Client: I have a nanobody designed against a bacterial DUF3775 domain-containing protein.

Target: MRDELLPFLAENDPDARFLNAHFSTDPEETGAELDRRTARELQALAADLHPRSLHALAWRYRHGDDVPADHAKFKDLLAAAALLGNKPARQDLAHILERDLGLSGLGKRFPRNEDE

Starting nanobody: QVQLQESGGGLVQAGGSLRLSCAASGRTFSRMAMGWFRQAPGKEREFVATIYKDGDKTYYTDSVKGRFTISRDNAKNTVYLQMNSLKPDDTAVYYCAASLNPYYGYGYLEEYAYWGQGTQVTVSS

Predicted structure:
């Protein structure tokens, strides 16, 4: 629930900002306006080295969602997210490198479920 | 704000089939990756399947590959899980979940912002 975020937003918490960037709270905001605001907020959070935002932004560049498609930025942002500890980014990068370099088994060292 | 509601659960014999549906409210469904999770009694909630916002890529946990199919209909704001060749080990409460990342193929629970209340699937031997 967005109301549960309000105390954290008041403290400028980056995880709360990430969630809030996706919420449609203004009935006058169109879907296109929301998409642009989300992309703008992700870019700001990524510039602040927020790992979850770096990962989400990387995939937007991979697909050209509200940013021009850019495969080099996709890879750079994904690597930055992985180095900063984002688990999905580490798994994504491991699978990309396994495929591209033929490093069999690399993806299994970064399992999707974190309990290991 | 998105609300998710699962339906289609029930009692089925081993080897049978069920189709689960998850209806989404809200205008952001088509911007989200969708997933199915399940929780058996006494166990942790586990990843079953996920589908990208456009439906072009799907991922499955190994124990359901070849038996379960996730799909979505963005015009109806609905995601589906077709479950074939059901086994008693598939007995669980099944949850629909949505990730704010539109291209999400993993089962890290913290990446899913919205959750349904679940639907019970019971597979009798």
């Amino acid at each position: 629930m967005r109301d549960e975020l309000l105390p954290f937003l008041a403290e400028n918490d980056p995880d709360a900002r990430f969630l809030n960037a996706h919420f449609s709270t203004d009935p006058e905001e169109t879907g296109a306006e929301l998409d642009r605001r989300t992309a703008r907020e992700l870019q700001a959070l990524a510039a602040d080295l927020h790992p979850r935002s770096l990962h989400a932004l990387a995939w937007r560049y991979r697909h050209g969602d509200d940013v021009p498609a850019d495969h080099a930025k996709f890879k750079d942002l994904l690597a930055a997210a992985a180095l900063l500890g984002n688990k999905p980014a580490r798994q994504d990068l491991a699978h990309i490198l396994e495929r591209d370099l033929g490093l069999s088994g690399l993806g299994k060292r970064f399992p999707r479920n974190e309990d290991e | 704000q998105v609300q998710l509601q699962e339906s289609g659960g029930g009692l089925v014999q081993a080897g049978g089939s069920l189709r689960l549906s998850c209806a989404a409210s809200g205008r952001t469904f088509s911007r989200m990756a969708m997933g199915w999770f399940r929780q058996a009694p006494g166990k942790e909630r586990e990843f079953v399947a996920t589908i990208y916002k456009d439906g072009d890529k799907t991922y499955y946990t190994d124990s359901v590959k070849g038996r379960f199919t996730i799909s979505r209909d963005n015009a109806k704001n609905t995601v589906y899980l077709q479950m074939n060749s059901l086994k008693p080990d598939d007995t669980a409460v099944y949850y629909c979940a949505a990730s704010l990342n539109p291209y999400y193929g993993y089962g890290y629970l913290e990446e899913y912002a919205y959750w349904g209340q679940g639907t019970q699937v019971t597979v009798s031997s």

How does it sit?

Consultant: Every structure and outcome here is computed, and none has been checked by experiment. Numbering runs sequentially along each chain rather than following an antibody scheme.

In CDR1, the binder's R27 hydrogen-bonds to a target loop at S24, D26 and E29, while R31 forms a salt bridge with the target's D35. CDR3 lies mostly against target helices: L100 on F18, L19 and H22; Y103 on W59, H63 and D65; Y104 on H55 and P88; Y106 on Q91, D92 and R112; and Y108 on K87, P88 and E114. The binder's E111 pairs with the target's R52.

Client: What does N101Q/Y103F/G105D do in the first round?

Consultant: Predicted affinity is lower, and the variant has no reliable pose. Within CDR3, Y103F removes the hydroxyl that bonds to the target's D65, N101Q lengthens a side chain close to the target's H55, A56 and W59, and G105D adds charge and reduces flexibility. Any of these could be responsible.

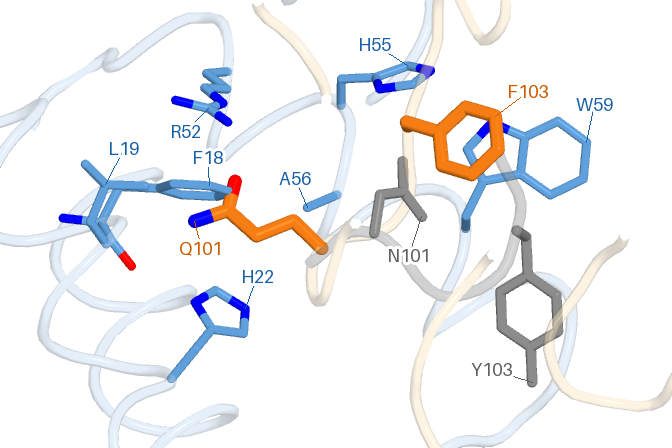
Y103F and N101Q, overlaid on the parent's pose near target H55, A56 and W59, with old side chains gray, new ones orange and target residues blue. Only one of the repeated predictions is pictured each time, with dashes for its possible hydrogen bonds; only those that persist from model to model count as bonds in the text.

Client: And Y106I alone?

Consultant: It is predicted to bind worse, with no dependable placement. The tyrosine rests on the target's Q91, D92 and R112 and hydrogen-bonds to D92, including its backbone. Isoleucine has neither the ring nor the hydroxyl, so hydrophobic bulk alone seems insufficient on this polar patch.

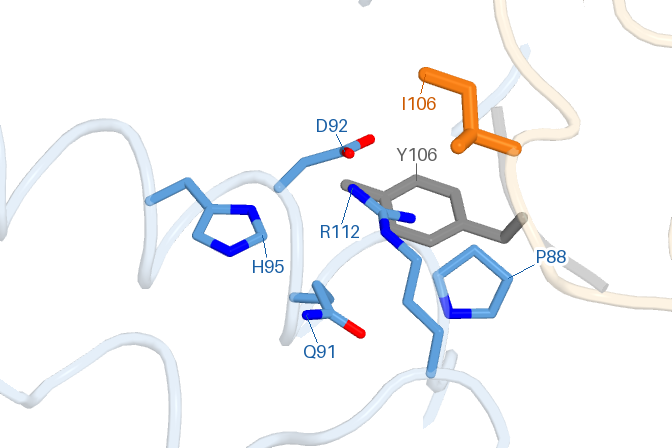
Y106I beside target Q91, D92, H95 and R112.

Client: What about L100R?

Consultant: The calculation disfavors it and cannot settle on a pose. Leucine lies against the target's F18, L19 and H22, a largely nonpolar helix face that probably offers little compensation for burying arginine's charge.

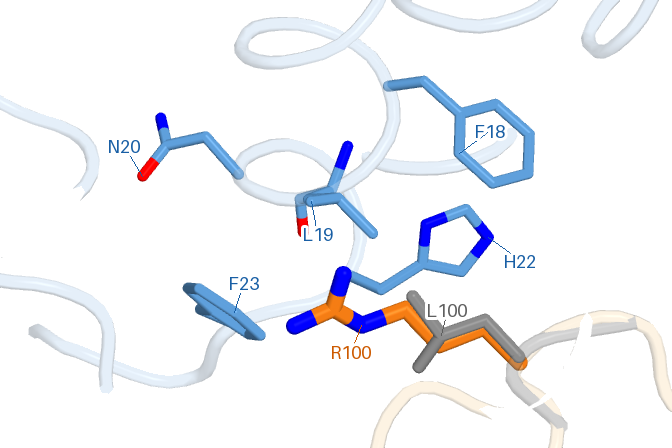
L100R overlaid on the parent's pose near target F18, L19 and H22.

Client: How does R31S/P102H/G105W fare?

Consultant: Computed binding goes down, and the pose becomes uncertain. Serine in CDR1 cannot keep the salt bridge to the target's D35. In CDR3, P102 and G105 only graze the target's D65 and R112 respectively, but replacing proline and glycine with large rings could reshape the loop. These effects cannot be separated.

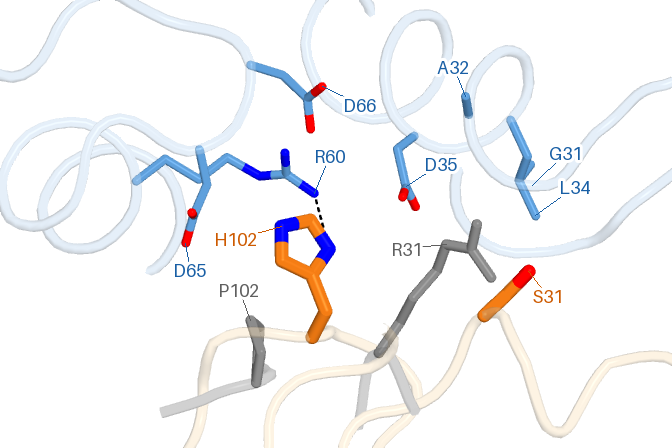
P102H and R31S with target L34, D35 and D65.

Client: What happens with Y104F?

Consultant: Predicted affinity is higher. Phenylalanine sits on the target's H55 and P88 just as tyrosine does, and the lost hydroxyl has no apparent bonding partner. Shedding it may make the ring cheaper to bury, though the contacts don't explain the gain, and the binder's Y108 even loses touch with the target's E114. Y104F joins the parent sequence.

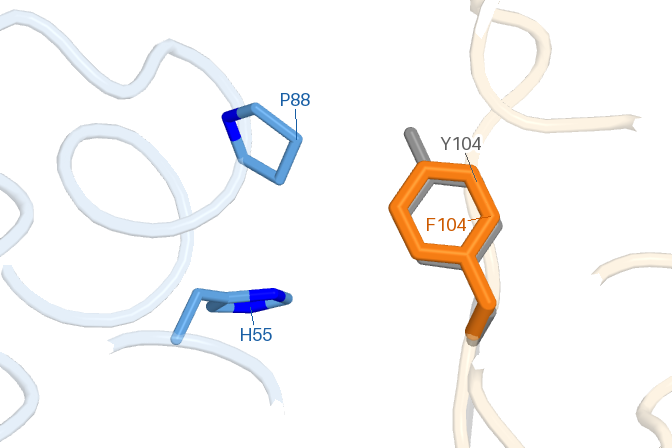
Y104F beside target H55 and P88.

Client: On that parent sequence, what does R27K/R31Y/G105Q do?

Consultant: It is predicted to bind much better. K27 keeps the hydrogen bonds to the target's S24 and E29 backbone, bonds to the D26 backbone too, and settles against E29 and G31. Y31 gives up arginine's salt bridge to D35 and its contact with L34, but still covers the target's G31 and D35, and its backbone hydrogen bond shifts from G31 to A32. Q105 lightly brushes the target's W59 and D92, where glycine makes no lasting contact.

A closer CDR1 fit is a plausible reason, but no single edit can take the credit. All three are carried into the parent sequence.

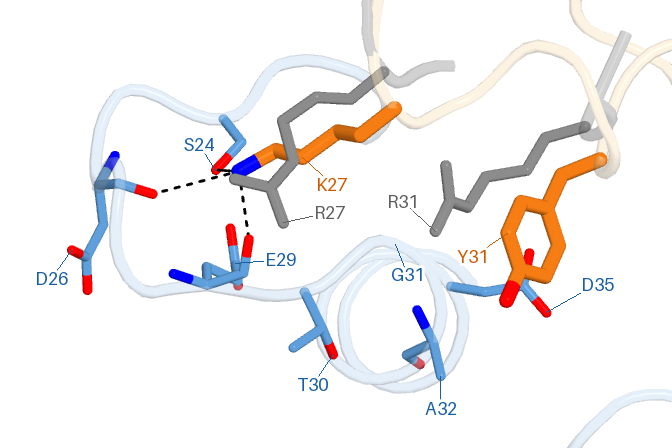
R27K and R31Y with target S24, D26, E29, G31, A32 and D35.

Client: How about T28Q/Y103S/G107S?

Consultant: Computed binding goes down sharply, leaving no trustworthy pose. T28 in CDR1 and G107 in CDR3 lie at the fringe, near the target's L34 and R112 respectively. Y103S is the likeliest cause, since serine is too small to cover the target's W59 and H63 while reaching D65, but it isn't tested alone.

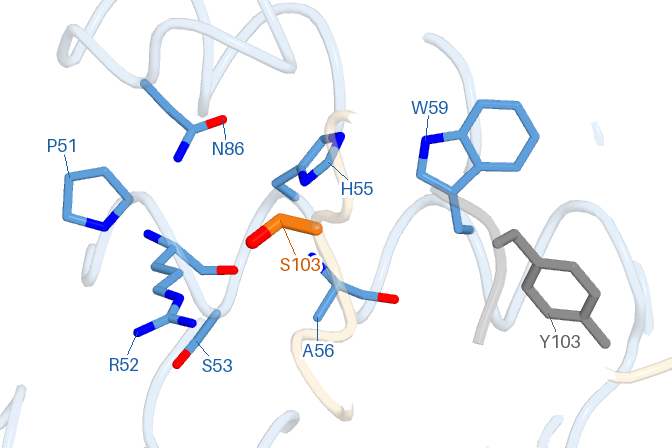
Y103S overlaid on the parent's pose near target H55, A56 and W59.

Client: What does L100K give?

Consultant: A far poorer predicted binder, with no clear placement. In this parent sequence, L100 rests mainly on the target's H22. Lysine now joins arginine in losing as a lone edit, which suggests that a long, positively charged side chain suits this spot badly.

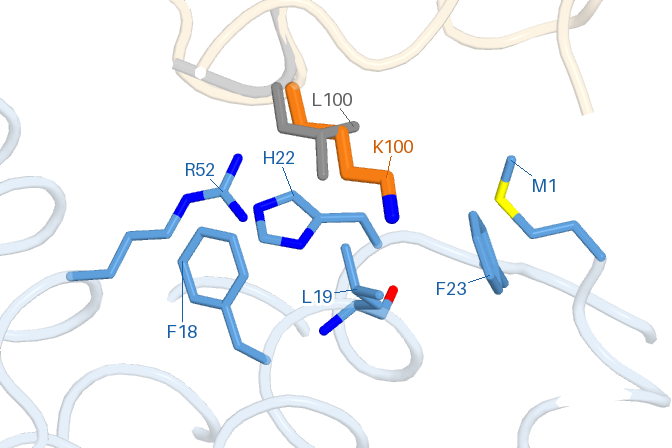
L100K overlaid on the parent's pose near target F18, L19, H22 and F23.

Client: And L100I/Y106F/Y114I?

Consultant: Predicted affinity is much lower, and the pose is unresolved. Y106 now lies along the target's P88, Q91, D92 and H95, and phenylalanine keeps its ring but not the hydroxyl for bonding to D92. That may matter, although L100I also changes the shape against the target's H22, and Y114I removes a CDR3 ring that skims the target's F23.

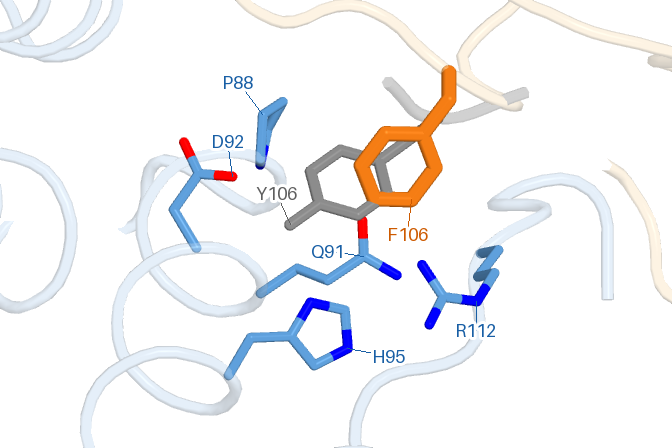
Y106F beside target P88, Q91, D92 and H95.

Client: What is the result for Y103R/G107R/Y108R?

Consultant: It is strongly disfavored by the calculation, with no convincing pose. Y103 gives up its ring against the target's W59 and H63. So does Y108, which lies on the target's K87, P88 and R112 and hydrogen-bonds to Q91. Arginines at 107 and 108 would also bring positive charge to an already positive patch, so repulsion may contribute.

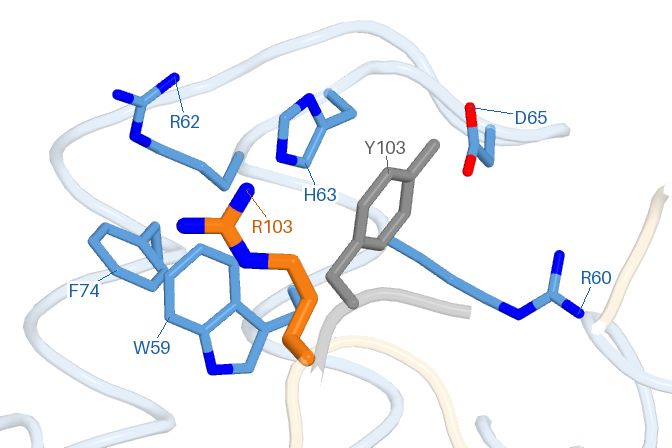
Y103R overlaid on the parent's pose near target W59, H63 and D65.

Client: How does Y31F/Y103F/Y106G compare?

Consultant: It is predicted to bind far worse and cannot be placed reliably. The phenylalanines lack the hydroxyls available for bonding to the target's A32 backbone and D65, while glycine removes the whole side chain facing D92. With separate patches disturbed together, the cost of each is unknown.

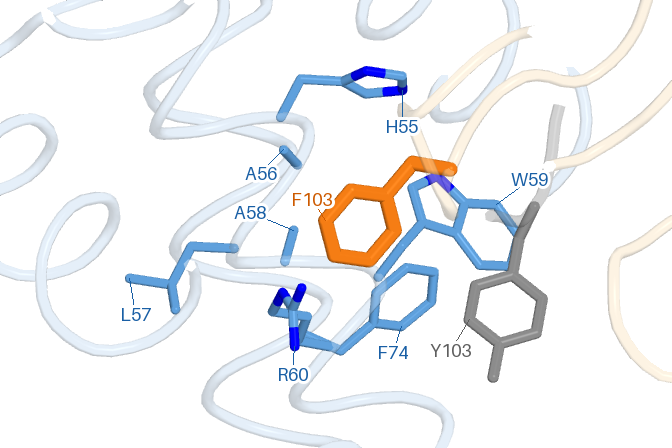
Y103F overlaid on the parent's pose near target H55, A56 and W59.

Client: What about L100I/Y108H/Y114I?

Consultant: Computed binding drops steeply, and no firm pose emerges. Histidine is shorter than tyrosine and may neither reach the target's Q91 nor cover K87, P88 and R112 as well. However, L100I and Y114I also accompany Y106F in its loss, so that pair could account for both results.

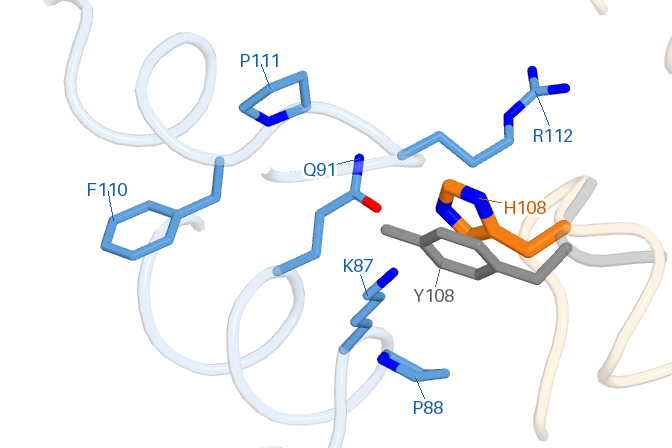
Y108H overlaid on the parent's pose near target K87, P88, Q91 and R112.

Client: And F104E/Y106V/Y108I?

Consultant: That is a much poorer predicted binder, without a stable placement. These edits remove the aromatic rings clustered around the target's P88, and proline generally packs well against such rings. Glutamate adds charge there, while valine and isoleucine cannot make the tyrosines' hydrogen bonds to the target's D92 and Q91.

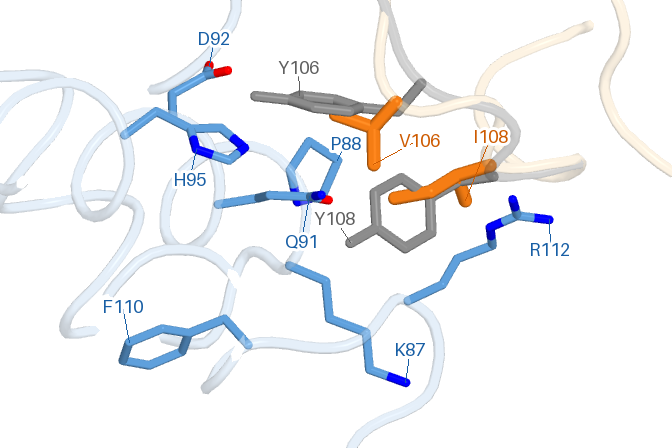
Y106V and Y108I overlaid on the parent's pose near target P88, Q91 and D92.

Client: What does Y103H do by itself?

Consultant: Predicted affinity is far lower, and the pose is lost. Histidine is aromatic and can hydrogen-bond, but it is smaller and more polar. Presumably it cannot both cover the target's W59 and H63 and reach D65 as tyrosine does. This ties a loss directly to position 103.

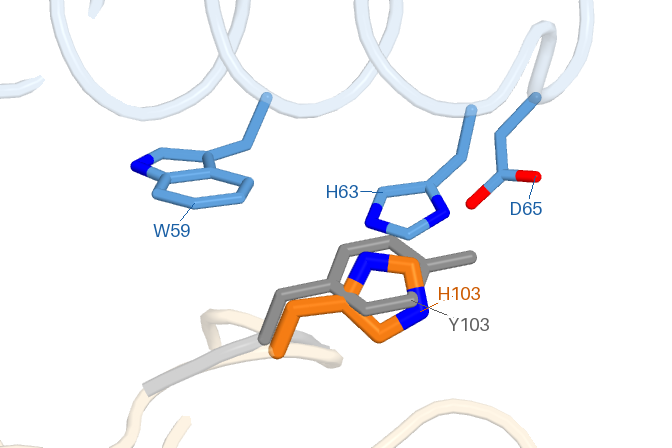
Y103H overlaid on the parent's pose near target W59, H63 and D65.

Client: How does Y31K/G107F/E111D come out?

Consultant: The calculation disfavors it heavily and finds no credible pose. Lysine could pair with the target's D35, but gives up the ring lying over the target's G31. G107F adds bulk near the target's R112, and E111D shortens the acid reaching to R52. Preserving that charge isn't enough to save this combination.

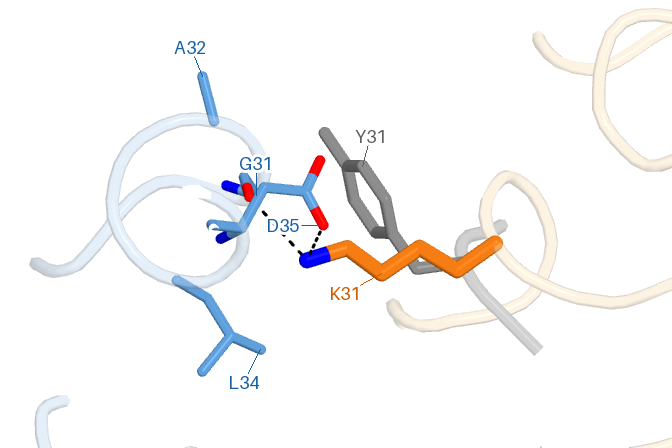
Y31K with target G31, A32, L34 and D35.

Client: What about K53N?

Consultant: It is predicted to bind much worse, with no well-defined pose. K53, in CDR2, makes only a glancing contact with the target's D65, so the contacts don't account for so large a drop. Lysine may offer a longer-range attraction or help hold the loop's shape.

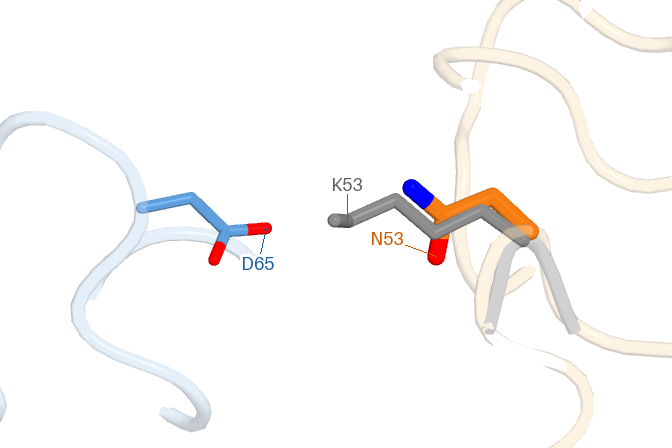
K53N overlaid on the parent's pose near target D65.

Client: What happens with L100I/F104I/E111Q?

Consultant: Computed binding goes down a long way, though a pose remains. I100 keeps the target's H22 and adds F18. I104 comes away from the target's H55 and P88, while neutral Q111 loses the R52 salt bridge and the P88 contact, merely grazing R112. The unedited Y106 also loses P88 and its hydrogen bonds to D92.

CDR2 moves in: the binder's Y52 meets the target's H63, and K53 forms a salt bridge with D65, but the binder's D54 approaches that same acid. The loosened grip around P88 seems to outweigh the new contacts.

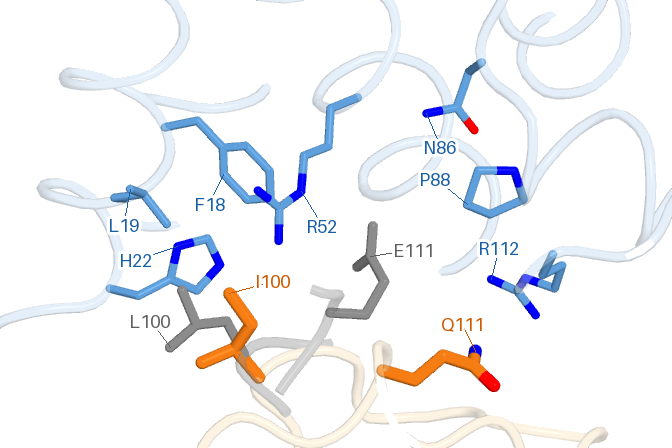
L100I and E111Q with target F18, H22, R52, P88 and R112.

Client: And K53R/F104L/Y106A?

Consultant: Predicted affinity is much lower, with no secure pose. Arginine preserves the charge near the target's D65, but leucine replaces the flat ring on H55 and P88, and alanine cannot reach D92 to hydrogen-bond. The CDR3 edits are the likelier causes, though neither is isolated.

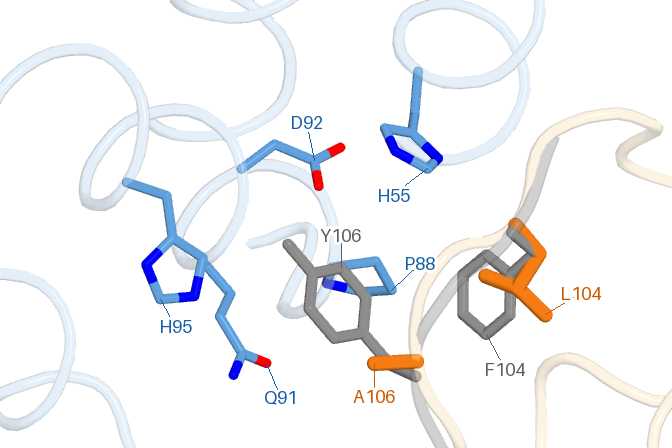
Y106A and F104L overlaid on the parent's pose near target H55, P88 and D92.

Client: Which design is best overall?

Consultant: The one carrying R27K/R31Y/Y104F/G105Q. It is predicted to bind far better than the start, with a confidently modelled interface.

Its sequence is: QVQLQESGGGLVQAGGSLRLSCAASGKTFSYMAMGWFRQAPGKEREFVATIYKDGDKTYYTDSVKGRFTISRDNAKNTVYLQMNSLKPDDTAVYYCAASLNPYFQYGYLEEYAYWGQGTQVTVSS

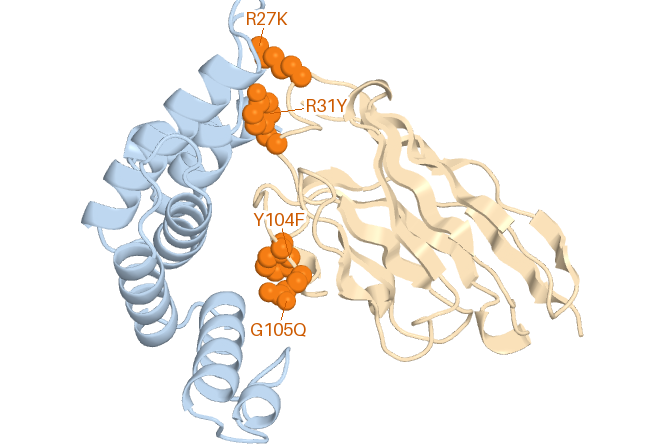
The whole final complex, with the target pale blue, the binder pale orange and side chains that differ from the start as orange spheres.

Client: So what does this target want from a binder?

Consultant: The predictions favor an aromatic CDR3 with well-placed hydrogen bonds. That means tyrosine at 103 for the target's W59, H63 and D65, tyrosine at 106 for D92 and its neighbors, and phenylalanine at 104 for H55 and P88. They also favor leucine at 100 against the target's H22, and keeping K53 near D65. Each of these has support from a lone edit.

The evidence is less direct for Y108 by the target's K87 and Q91, and for E111 opposite R52, since they change only in combinations. Likewise, K27 along the target's S24 loop, Y31 against its G31 and D35, and Q105 are favored as a set.

The predictions argue against positive charge at 100, against shrinking or removing the CDR3 rings, and against assuming that a lightly contacting residue is free to change.